User: The target is the cell shape-determining protein MreC from the Microgenomates group, possibly a single domain of it: MKIDLGGSEGVEIGMNLVSENIYVGRVVLVNDRESLVQLPTDPNSRMPVVVKQPGSTGFQARGLLIGKFGGQLVLERVLQEEEIRQGDLVVTSGEEGYLPDLVIGQIKEVVKGTAEIYQQAAVSPLIDYSSLRFVFLVMP

My starting design is a 69-residue minibinder: SGFTKRELREELKKNREKLGLNFVLIIDPADVTPELMEKWSELYDEMAKRKASLEEVIREVSRLLEENQ

Modelled complex:
Amino acid sequence: MKIDLGGSEGVEIGMNLVSENIYVGRVVLVNDRESLVQLPTDPNSRMPVVVKQPGSTGFQARGLLIGKFGGQLVLERVLQEEEIRQGDLVVTSGEEGYLPDLVIGQIKEVVKGTAEIYQQAAVSPLIDYSSLRFVFLVMP
Amino acid sequence: SGFTKRELREELKKNREKLGLNFVLIIDPADVTPELMEKWSELYDEMAKRKASLEEVIREVSRLLEENQ
């Protein structure tokens, strides 16, 4: 996603874009008057996240959210003993320069192997990023 | 619409500076009327008086924008 703000306006790599409490993306390239924003669904996007039951103040699990071609999201590297369920929220953890407590999506389907340390889940994005009419760029 | 991209950016910059907060609103100028901008300026003045937090500003500005689209 391209934005008409760049280094001359104070944009820096790693800055987060948000819509209310929803994570939209982060700046990955900065030109003088325009910048490139990486969405969670970008195939190169890898984000540390936590899993929360809706309405809960704590989290049940941690993982890595991976963007896939076709606008898909996969939650990986969740320990088998951590409980995750369809409908649980996938939320930014606040690690690696991400703002904490921003919702990304919901678990659609959990995949557990019987002999693996990790489980995986398919995740549905909470919003259609192409339909956004406005976003906030948060500066440190 | 009533604004060019440059004019919209300048007005939003002025409003942001009143609050002393580190954010930028990104919106298509075609979605902004002079009437909406006046409502934003009034809202920003109110929030500046009570020293609203960034989360509160994002919430209140989003509410106003959704009501006027």

What does the site look like?

Expert: The binder's strand pairs with a target strand, with backbone hydrogen bonds from binder Asn22, Val24 and Ile26 to target Met139, Leu137 and Val135. The binder's strand and third helix cover target Phe134 and Phe136, while Lys5 and Arg9 on its first helix form salt bridges with target Asp4 and Glu9. All structures and changes in binding discussed here are computed, not measured.

User: I need predicted binding at least as good as the start's. Does Val61→Trp clear that bar?

Expert: No, it is predicted to fall short. Val61, on the binder's third helix, rests against target Phe136. The variant has no reliable pose, perhaps because tryptophan overfills that space.

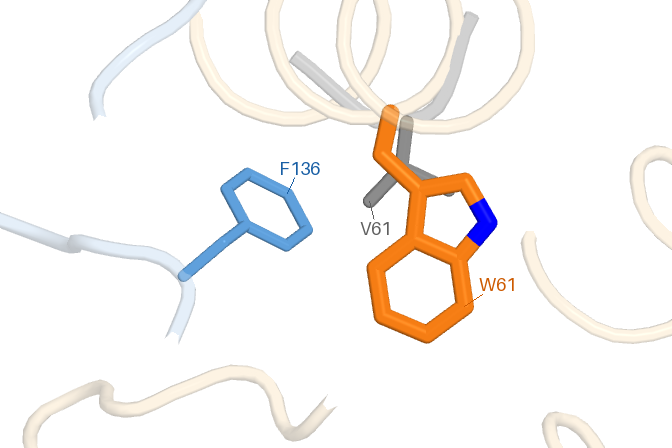
Val61→Trp beside target Phe136, with the old side chain gray, the new one orange and the target blue. Each close-up shows one of several predicted models, with close polar atoms joined by dashes; the text counts only contacts that most of the models share.

User: Does Ile58→Trp raise, lower or preserve predicted binding?

Expert: It lowers predicted binding. Binder Ile58, on the same helix, touches target Glu20 and Phe136. With tryptophan the binder cannot be placed confidently, again suggesting limited room.

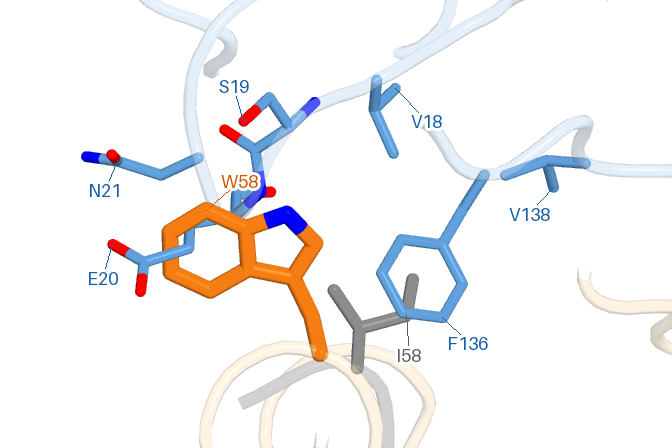
Ile58→Trp laid onto the earlier pose, near target Glu20, Phe136 and Val138.

User: If built, would Ser62→Met be expected to beat the current lead?

Expert: Probably not; it is predicted to fall far short. Binder Ser62 fits against target Glu20 and Phe134. No dependable complex emerges with methionine, whose length may push the third helix away.

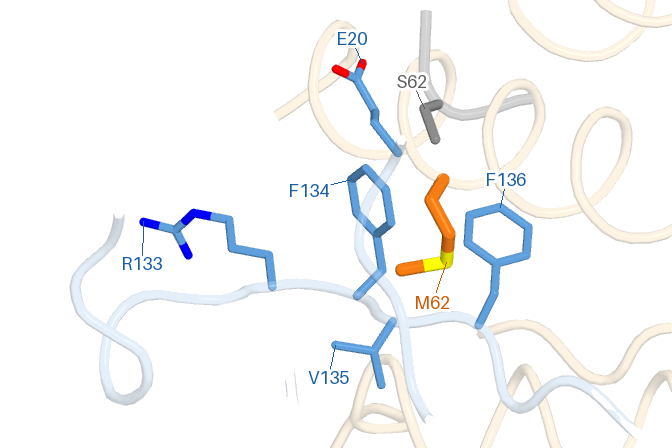
Ser62→Met laid onto the earlier pose, near target Glu20, Phe134 and Phe136.

User: True or false: Val24→Ala with Ile58→Val weakens predicted binding.

Expert: True, predicted binding becomes much weaker. Binder Val24 touches target Leu5 and Met139, and binder Ile58 helps cover target Phe136. Trimming both may cost too much hydrophobic packing, but the pose is uncertain and neither mutation is isolated.

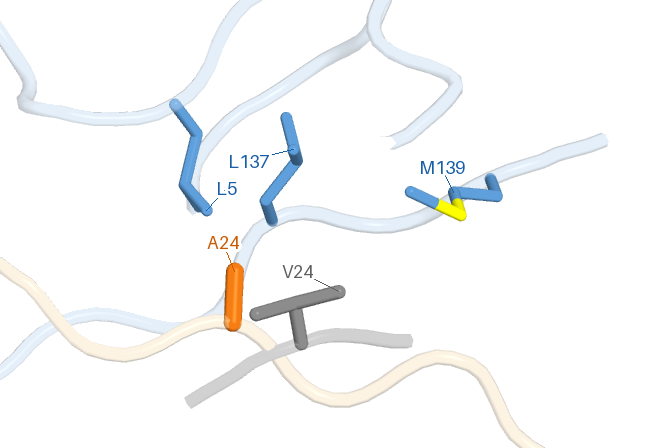
Val24→Ala laid onto the earlier pose, with target Leu5, Leu137 and Met139.

User: What is the net effect of Ile27→Glu?

Expert: A large predicted loss in binding. Ile27, in the loop after the binder's strand, leans on target Phe134. The variant lacks a trustworthy pose; a carboxylate is probably a poor partner for that nonpolar ring.

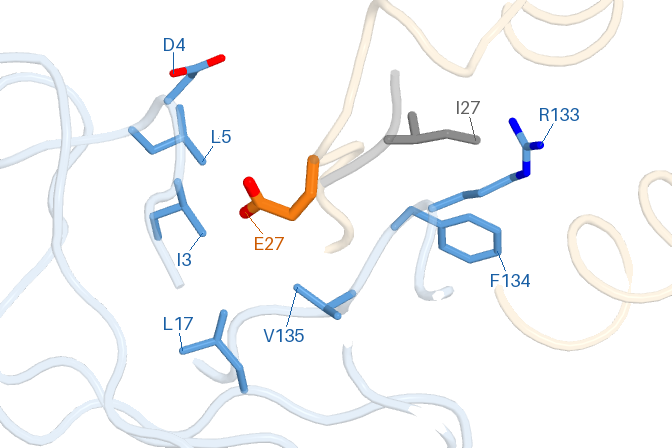
Ile27→Glu, with target residues including Arg133, Phe134 and Val135.

User: After Arg9→Lys and Ile26→Met, is the design predicted to bind more or less avidly?

Expert: Far less avidly, by the prediction. Binder Arg9 pairs with target Glu9, and binder Ile26 nestles among target Ile3, Leu5 and Val135. Lysine's shorter reach or the loss of isoleucine's strand-favoring branch could matter, but there is no reliable pose to inspect.

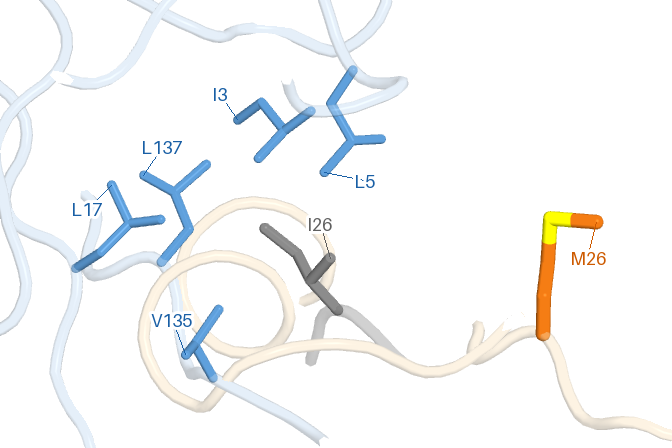
Ile26→Met laid onto the earlier pose, near target Ile3, Leu5 and Val135.

User: Does Asn15→Leu at least match the current lead?

Expert: Yes, it is predicted to surpass it, replacing the start as the current lead. Neither residue at this first-helix position touches the target steadily, and binder Val24 loses its contact with target Met139. The contacts don't explain the gain, though leucine may stabilize the helix.

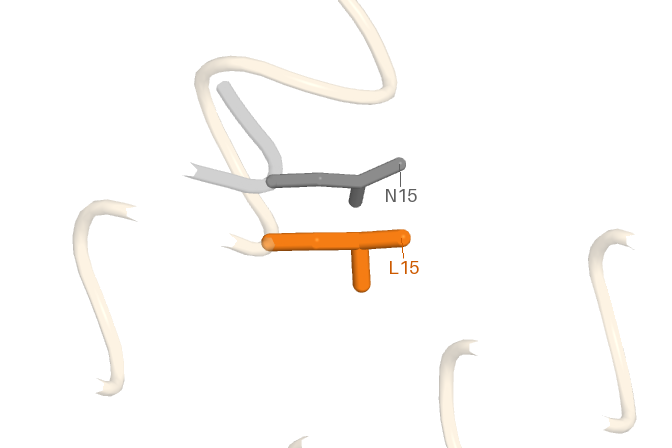
Asn15→Leu, with no target residue close enough to draw.

User: Do Lys5→Arg and Val24→Pro together raise, lower or preserve predicted binding?

Expert: They lower predicted binding sharply, leaving no convincing pose. Binder Lys5 pairs with target Asp4, and binder Val24 bonds to the backbone of target Leu137. Arginine keeps the charge, whereas proline lacks the amide hydrogen used in strand pairing. That makes proline the likelier cause, though it isn't tested alone.

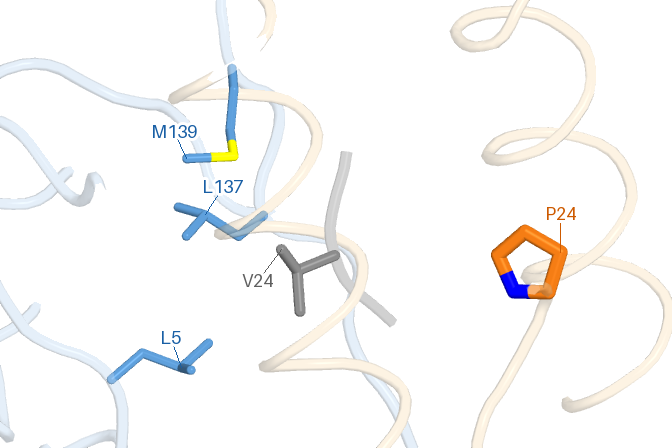
Val24→Pro laid onto the earlier pose, with target Leu5, Leu137 and Met139.

User: Would a variant with Asn22→Val and Leu65→Val beat the current lead?

Expert: Probably not; its computed binding is far weaker. Asn22, in a binder loop, hydrogen-bonds to target Met139 and Pro140, while binder Leu65 covers target Phe134. The new arrangement is uncertain, and valine's branching may suit neither the loop nor the third helix.

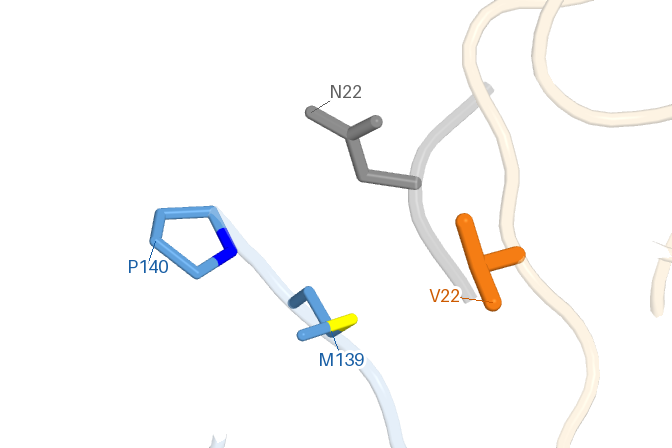
Asn22→Val laid onto the earlier pose, with target Met139 and Pro140.

User: True or false: Val24→Met with Ser62→Ile makes a weaker predicted binder.

Expert: True, it is predicted to be much weaker. Binder Val24 meets target Leu5, and binder Ser62 meets target Glu20 and Phe134. Both mutations add bulk and no reliable pose results, so crowding is plausible, as with Ser62→Met.

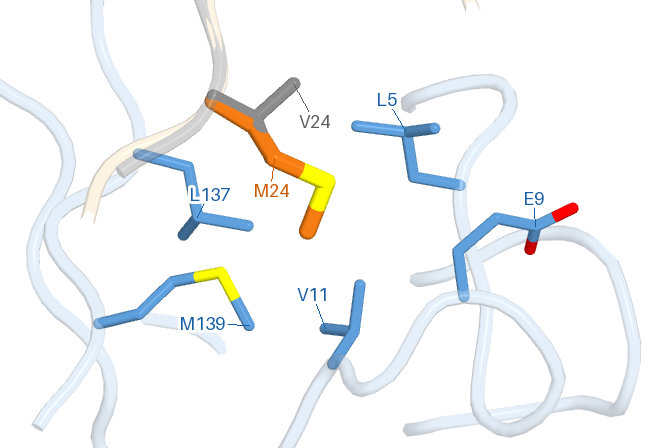
Val24→Met, with target residues including Leu5, Leu137 and Met139.

User: What is the net effect of Glu11→Arg with Ser41→Glu?

Expert: A net gain in predicted binding, so both join the current lead. These positions, on the binder's first and second helices, have no steady target contact before or after. The contacts offer no explanation, and neither mutation can take sole credit.

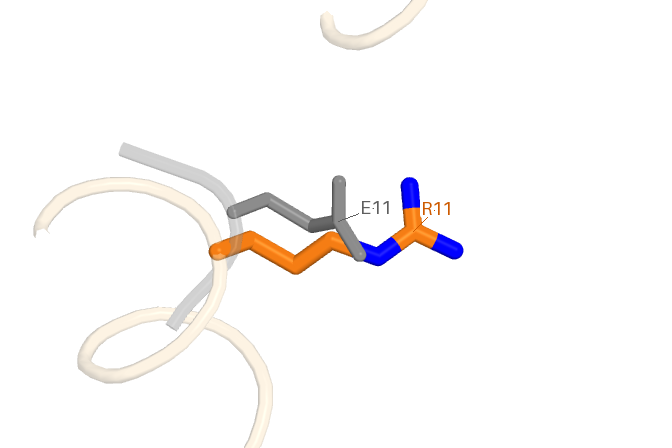
Glu11→Arg, with no target residue near enough to show.

User: After Leu54→Phe, does the binder hold the target more or less avidly?

Expert: Much less avidly, the prediction suggests. Leu54, on the binder's third helix, sits against target Val138. Phenylalanine keeps that contact, and binder Asn22 even picks up packing against target Pro140, so the contacts don't account for the loss. The larger, stiffer ring may simply fit less well than leucine.

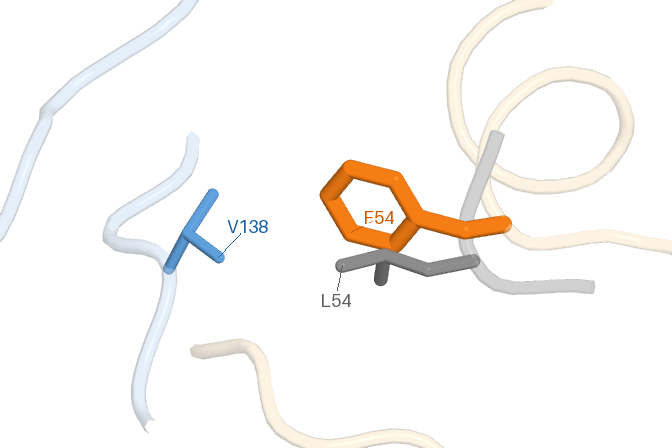
Leu54→Phe beside target Val138.

User: I need something at least as good as the current lead. Does Trp40→Met clear that bar?

Expert: Yes, it surpasses it in modelled binding, and the mutation is carried forward. Neither side chain at this position on the binder's second helix contacts the target consistently. Methionine might improve the binder's internal packing, but that is conjecture.

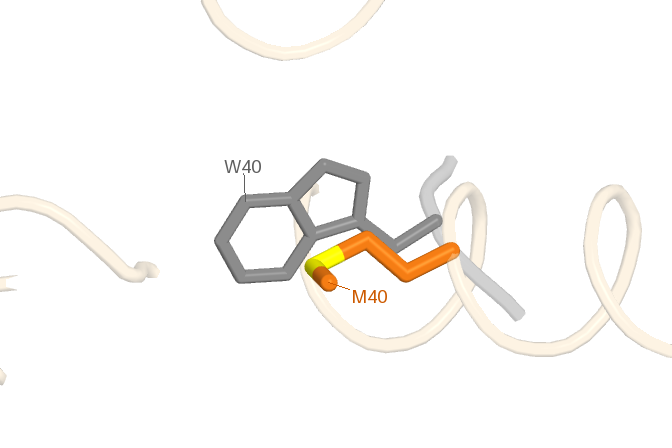
Trp40→Met, with no target residue close enough to appear.

User: Does combining Phe23→Trp with Asp31→Tyr raise, lower or preserve binding?

Expert: It greatly lowers predicted binding. Phe23, on the binder's strand, lies against target Phe136, as does the tryptophan. Asp31, in a binder loop, only grazes target Arg133, whereas tyrosine rests against it. Elsewhere, binder Asn22 gains a backbone hydrogen bond with target Met139, and binder Val24 gains contacts with target Leu5 and Met139. However, binder Arg9 loses a salt bridge that it makes with target Asp4 in the current lead, and binder Ile26 parts from target Leu137. The bigger rings may shift the binder unfavorably, but this step cannot separate their effects.

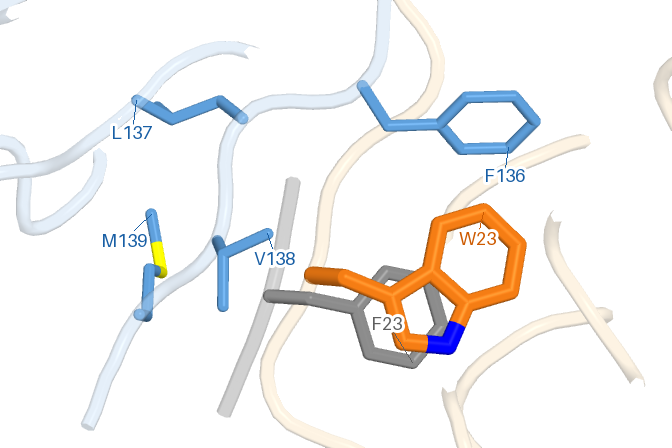
Phe23→Trp, with target Phe136, Leu137, Val138 and Met139.

User: Assuming the Leu65→Glu variant were built, would it beat the current lead?

Expert: Probably not; it is expected to fall far short. Leu65, on the binder's third helix, covers target Phe134. Glutamate still touches that ring and adds a salt bridge with target Arg133, while binder Asn22 gains hydrogen bonds to target Met139 and Pro140. On the other side of the ledger, binder Ser62, Arg9 and Ile26 lose their respective contacts with target Phe134, Asp4 and Leu137. The new salt bridge probably cannot repay the cost of putting a charge against a nonpolar ring, which echoes Ile27→Glu.

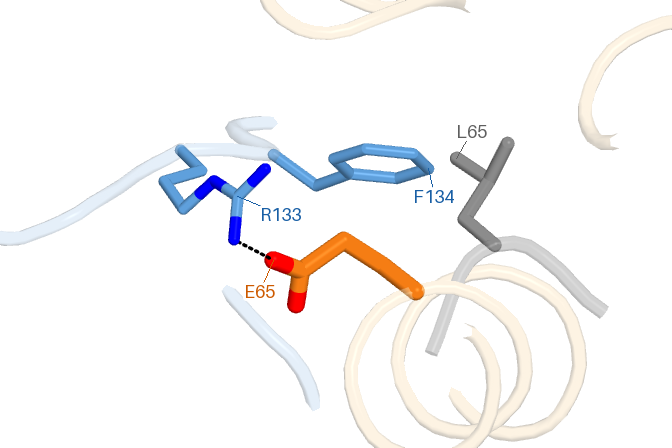
Leu65→Glu, with target Arg133 and Phe134.

User: True or false: Leu65→Gln with Glu66→Asp makes the design a weaker binder.

Expert: True, it is predicted to be weaker. Binder Gln65 stays against target Phe134 and adds hydrogen bonds to target Ser19, Arg133 and Phe134. Its helix neighbor Glu66 touches target Phe134 and pairs with target Arg133 in the current lead; the shorter aspartate does neither, yet remains near the like charge of target Glu20. Binder Asn22, Arg9 and Ile26 change as in the previous step, and binder Leu54 leaves target Val138. Either mutation could be responsible, but extra hydrogen bonds seem a poor trade for nonpolar cover over target Phe134.

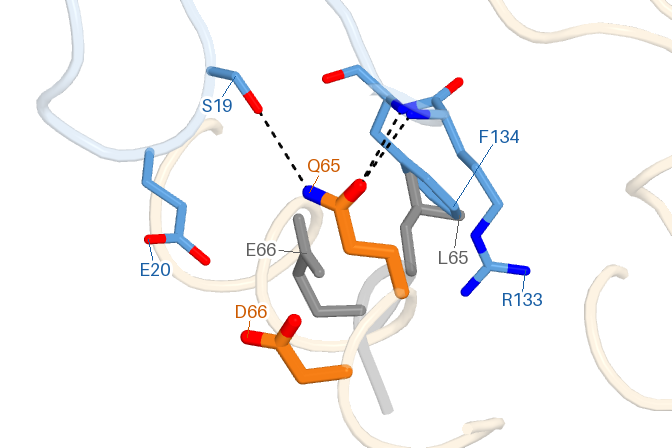
Leu65→Gln and Glu66→Asp, with the old binder laid onto the new pose beside target Ser19, Glu20, Arg133 and Phe134.

User: What is the net effect of giving the current lead Val24→Ala and Arg59→His?

Expert: A net gain in computed binding, and both mutations are kept. Binder Ala24 preserves the backbone hydrogen bond with target Leu137, which is valine's only steady target contact by this stage. On the binder's third helix, Arg59 has no lasting target contact, whereas histidine hydrogen-bonds to target Glu20. Binder Asn22 gains its bonds to target Met139 and Pro140, while binder Arg9, Ile26 and Leu54 lose contacts with target Asp4, Leu137 and Val138. Those same shifts accompany the previous step's loss, so the histidine bond is a more plausible explanation, though neither mutation is isolated. Val24→Ala fares badly alongside Ile58→Val, so its partner mutation or the surrounding design appears to matter.

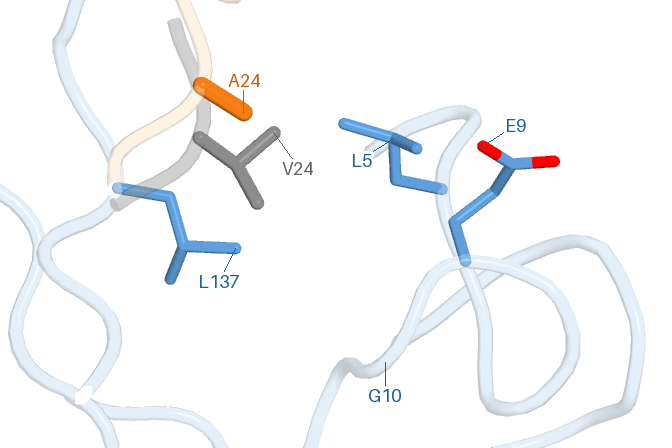
Val24→Ala, with target Leu5, Glu9, Gly10 and Leu137.

User: After Asp31→Pro and His59→Phe, is binding more or less avid?

Expert: Less avid, by the prediction. In the current lead, the binder's loop residue Asp31 forms a salt bridge with target Arg133, and binder His59 hydrogen-bonds to target Glu20. Neither replacement keeps a steady target contact, and binder Lys5 also stops packing against target Asp4. Losing two polar links is a likely cause, although their shares are unknown.

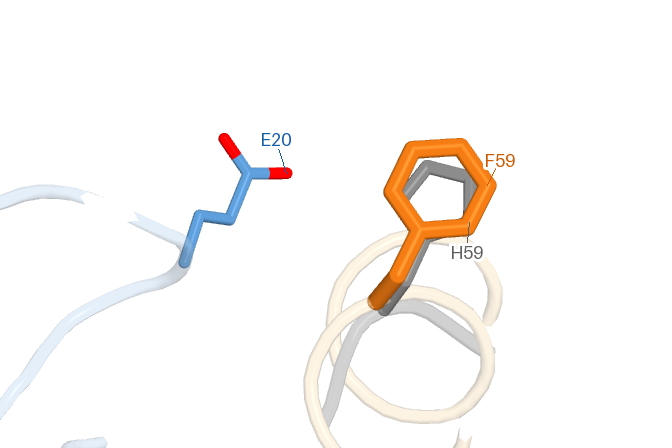
His59→Phe beside target Glu20.

User: Which design comes out best overall?

Expert: It is the one carrying Glu11→Arg, Asn15→Leu, Val24→Ala, Trp40→Met, Ser41→Glu and Arg59→His. It is predicted to bind far better than the start, and its interface is modelled with confidence. Its sequence is: SGFTKRELRERLKKLREKLGLNFALIIDPADVTPELMEKMEELYDEMAKRKASLEEVIHEVSRLLEENQ

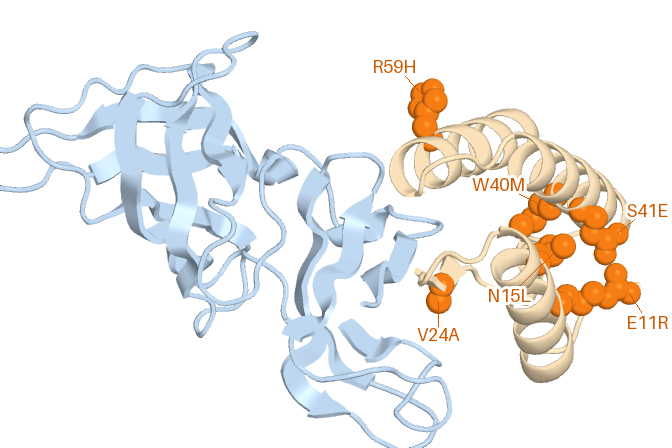
The whole final complex, with the target pale blue, the binder pale orange and the side chains that differ from the start as orange spheres.

User: What does this target want from a binder?

Expert: The predictions favor a binder that pairs its backbone with target Val135, Leu137 and Met139 through Ile26, position 24 and Asn22. Binder Ile26 also supplies a branched hydrophobic side chain for target Ile3 and Leu5. Position 24 can hold alanine or valine, while the variants containing proline or methionine there do badly.

They also favor closely fitted nonpolar cover for the two target rings: binder Phe23, Leu25, Ile58 and Val61 over Phe136, and binder Leu25, Ile27 and Leu65 over Phe134, with a small serine at position 62. Around that core, the best design has polar links from binder Lys5 and Arg9 to target Asp4, from binder Asp31 to target Arg133, and from binder His59 to target Glu20.

The predictions argue against extra bulk at binder positions 54, 58, 61 and 62, and against glutamate at 27 or 65, even when it brings a salt bridge. Four of the six retained mutations make no steady target contact, so positions away from the interface deserve attention too, possibly because they support the binder's own fold.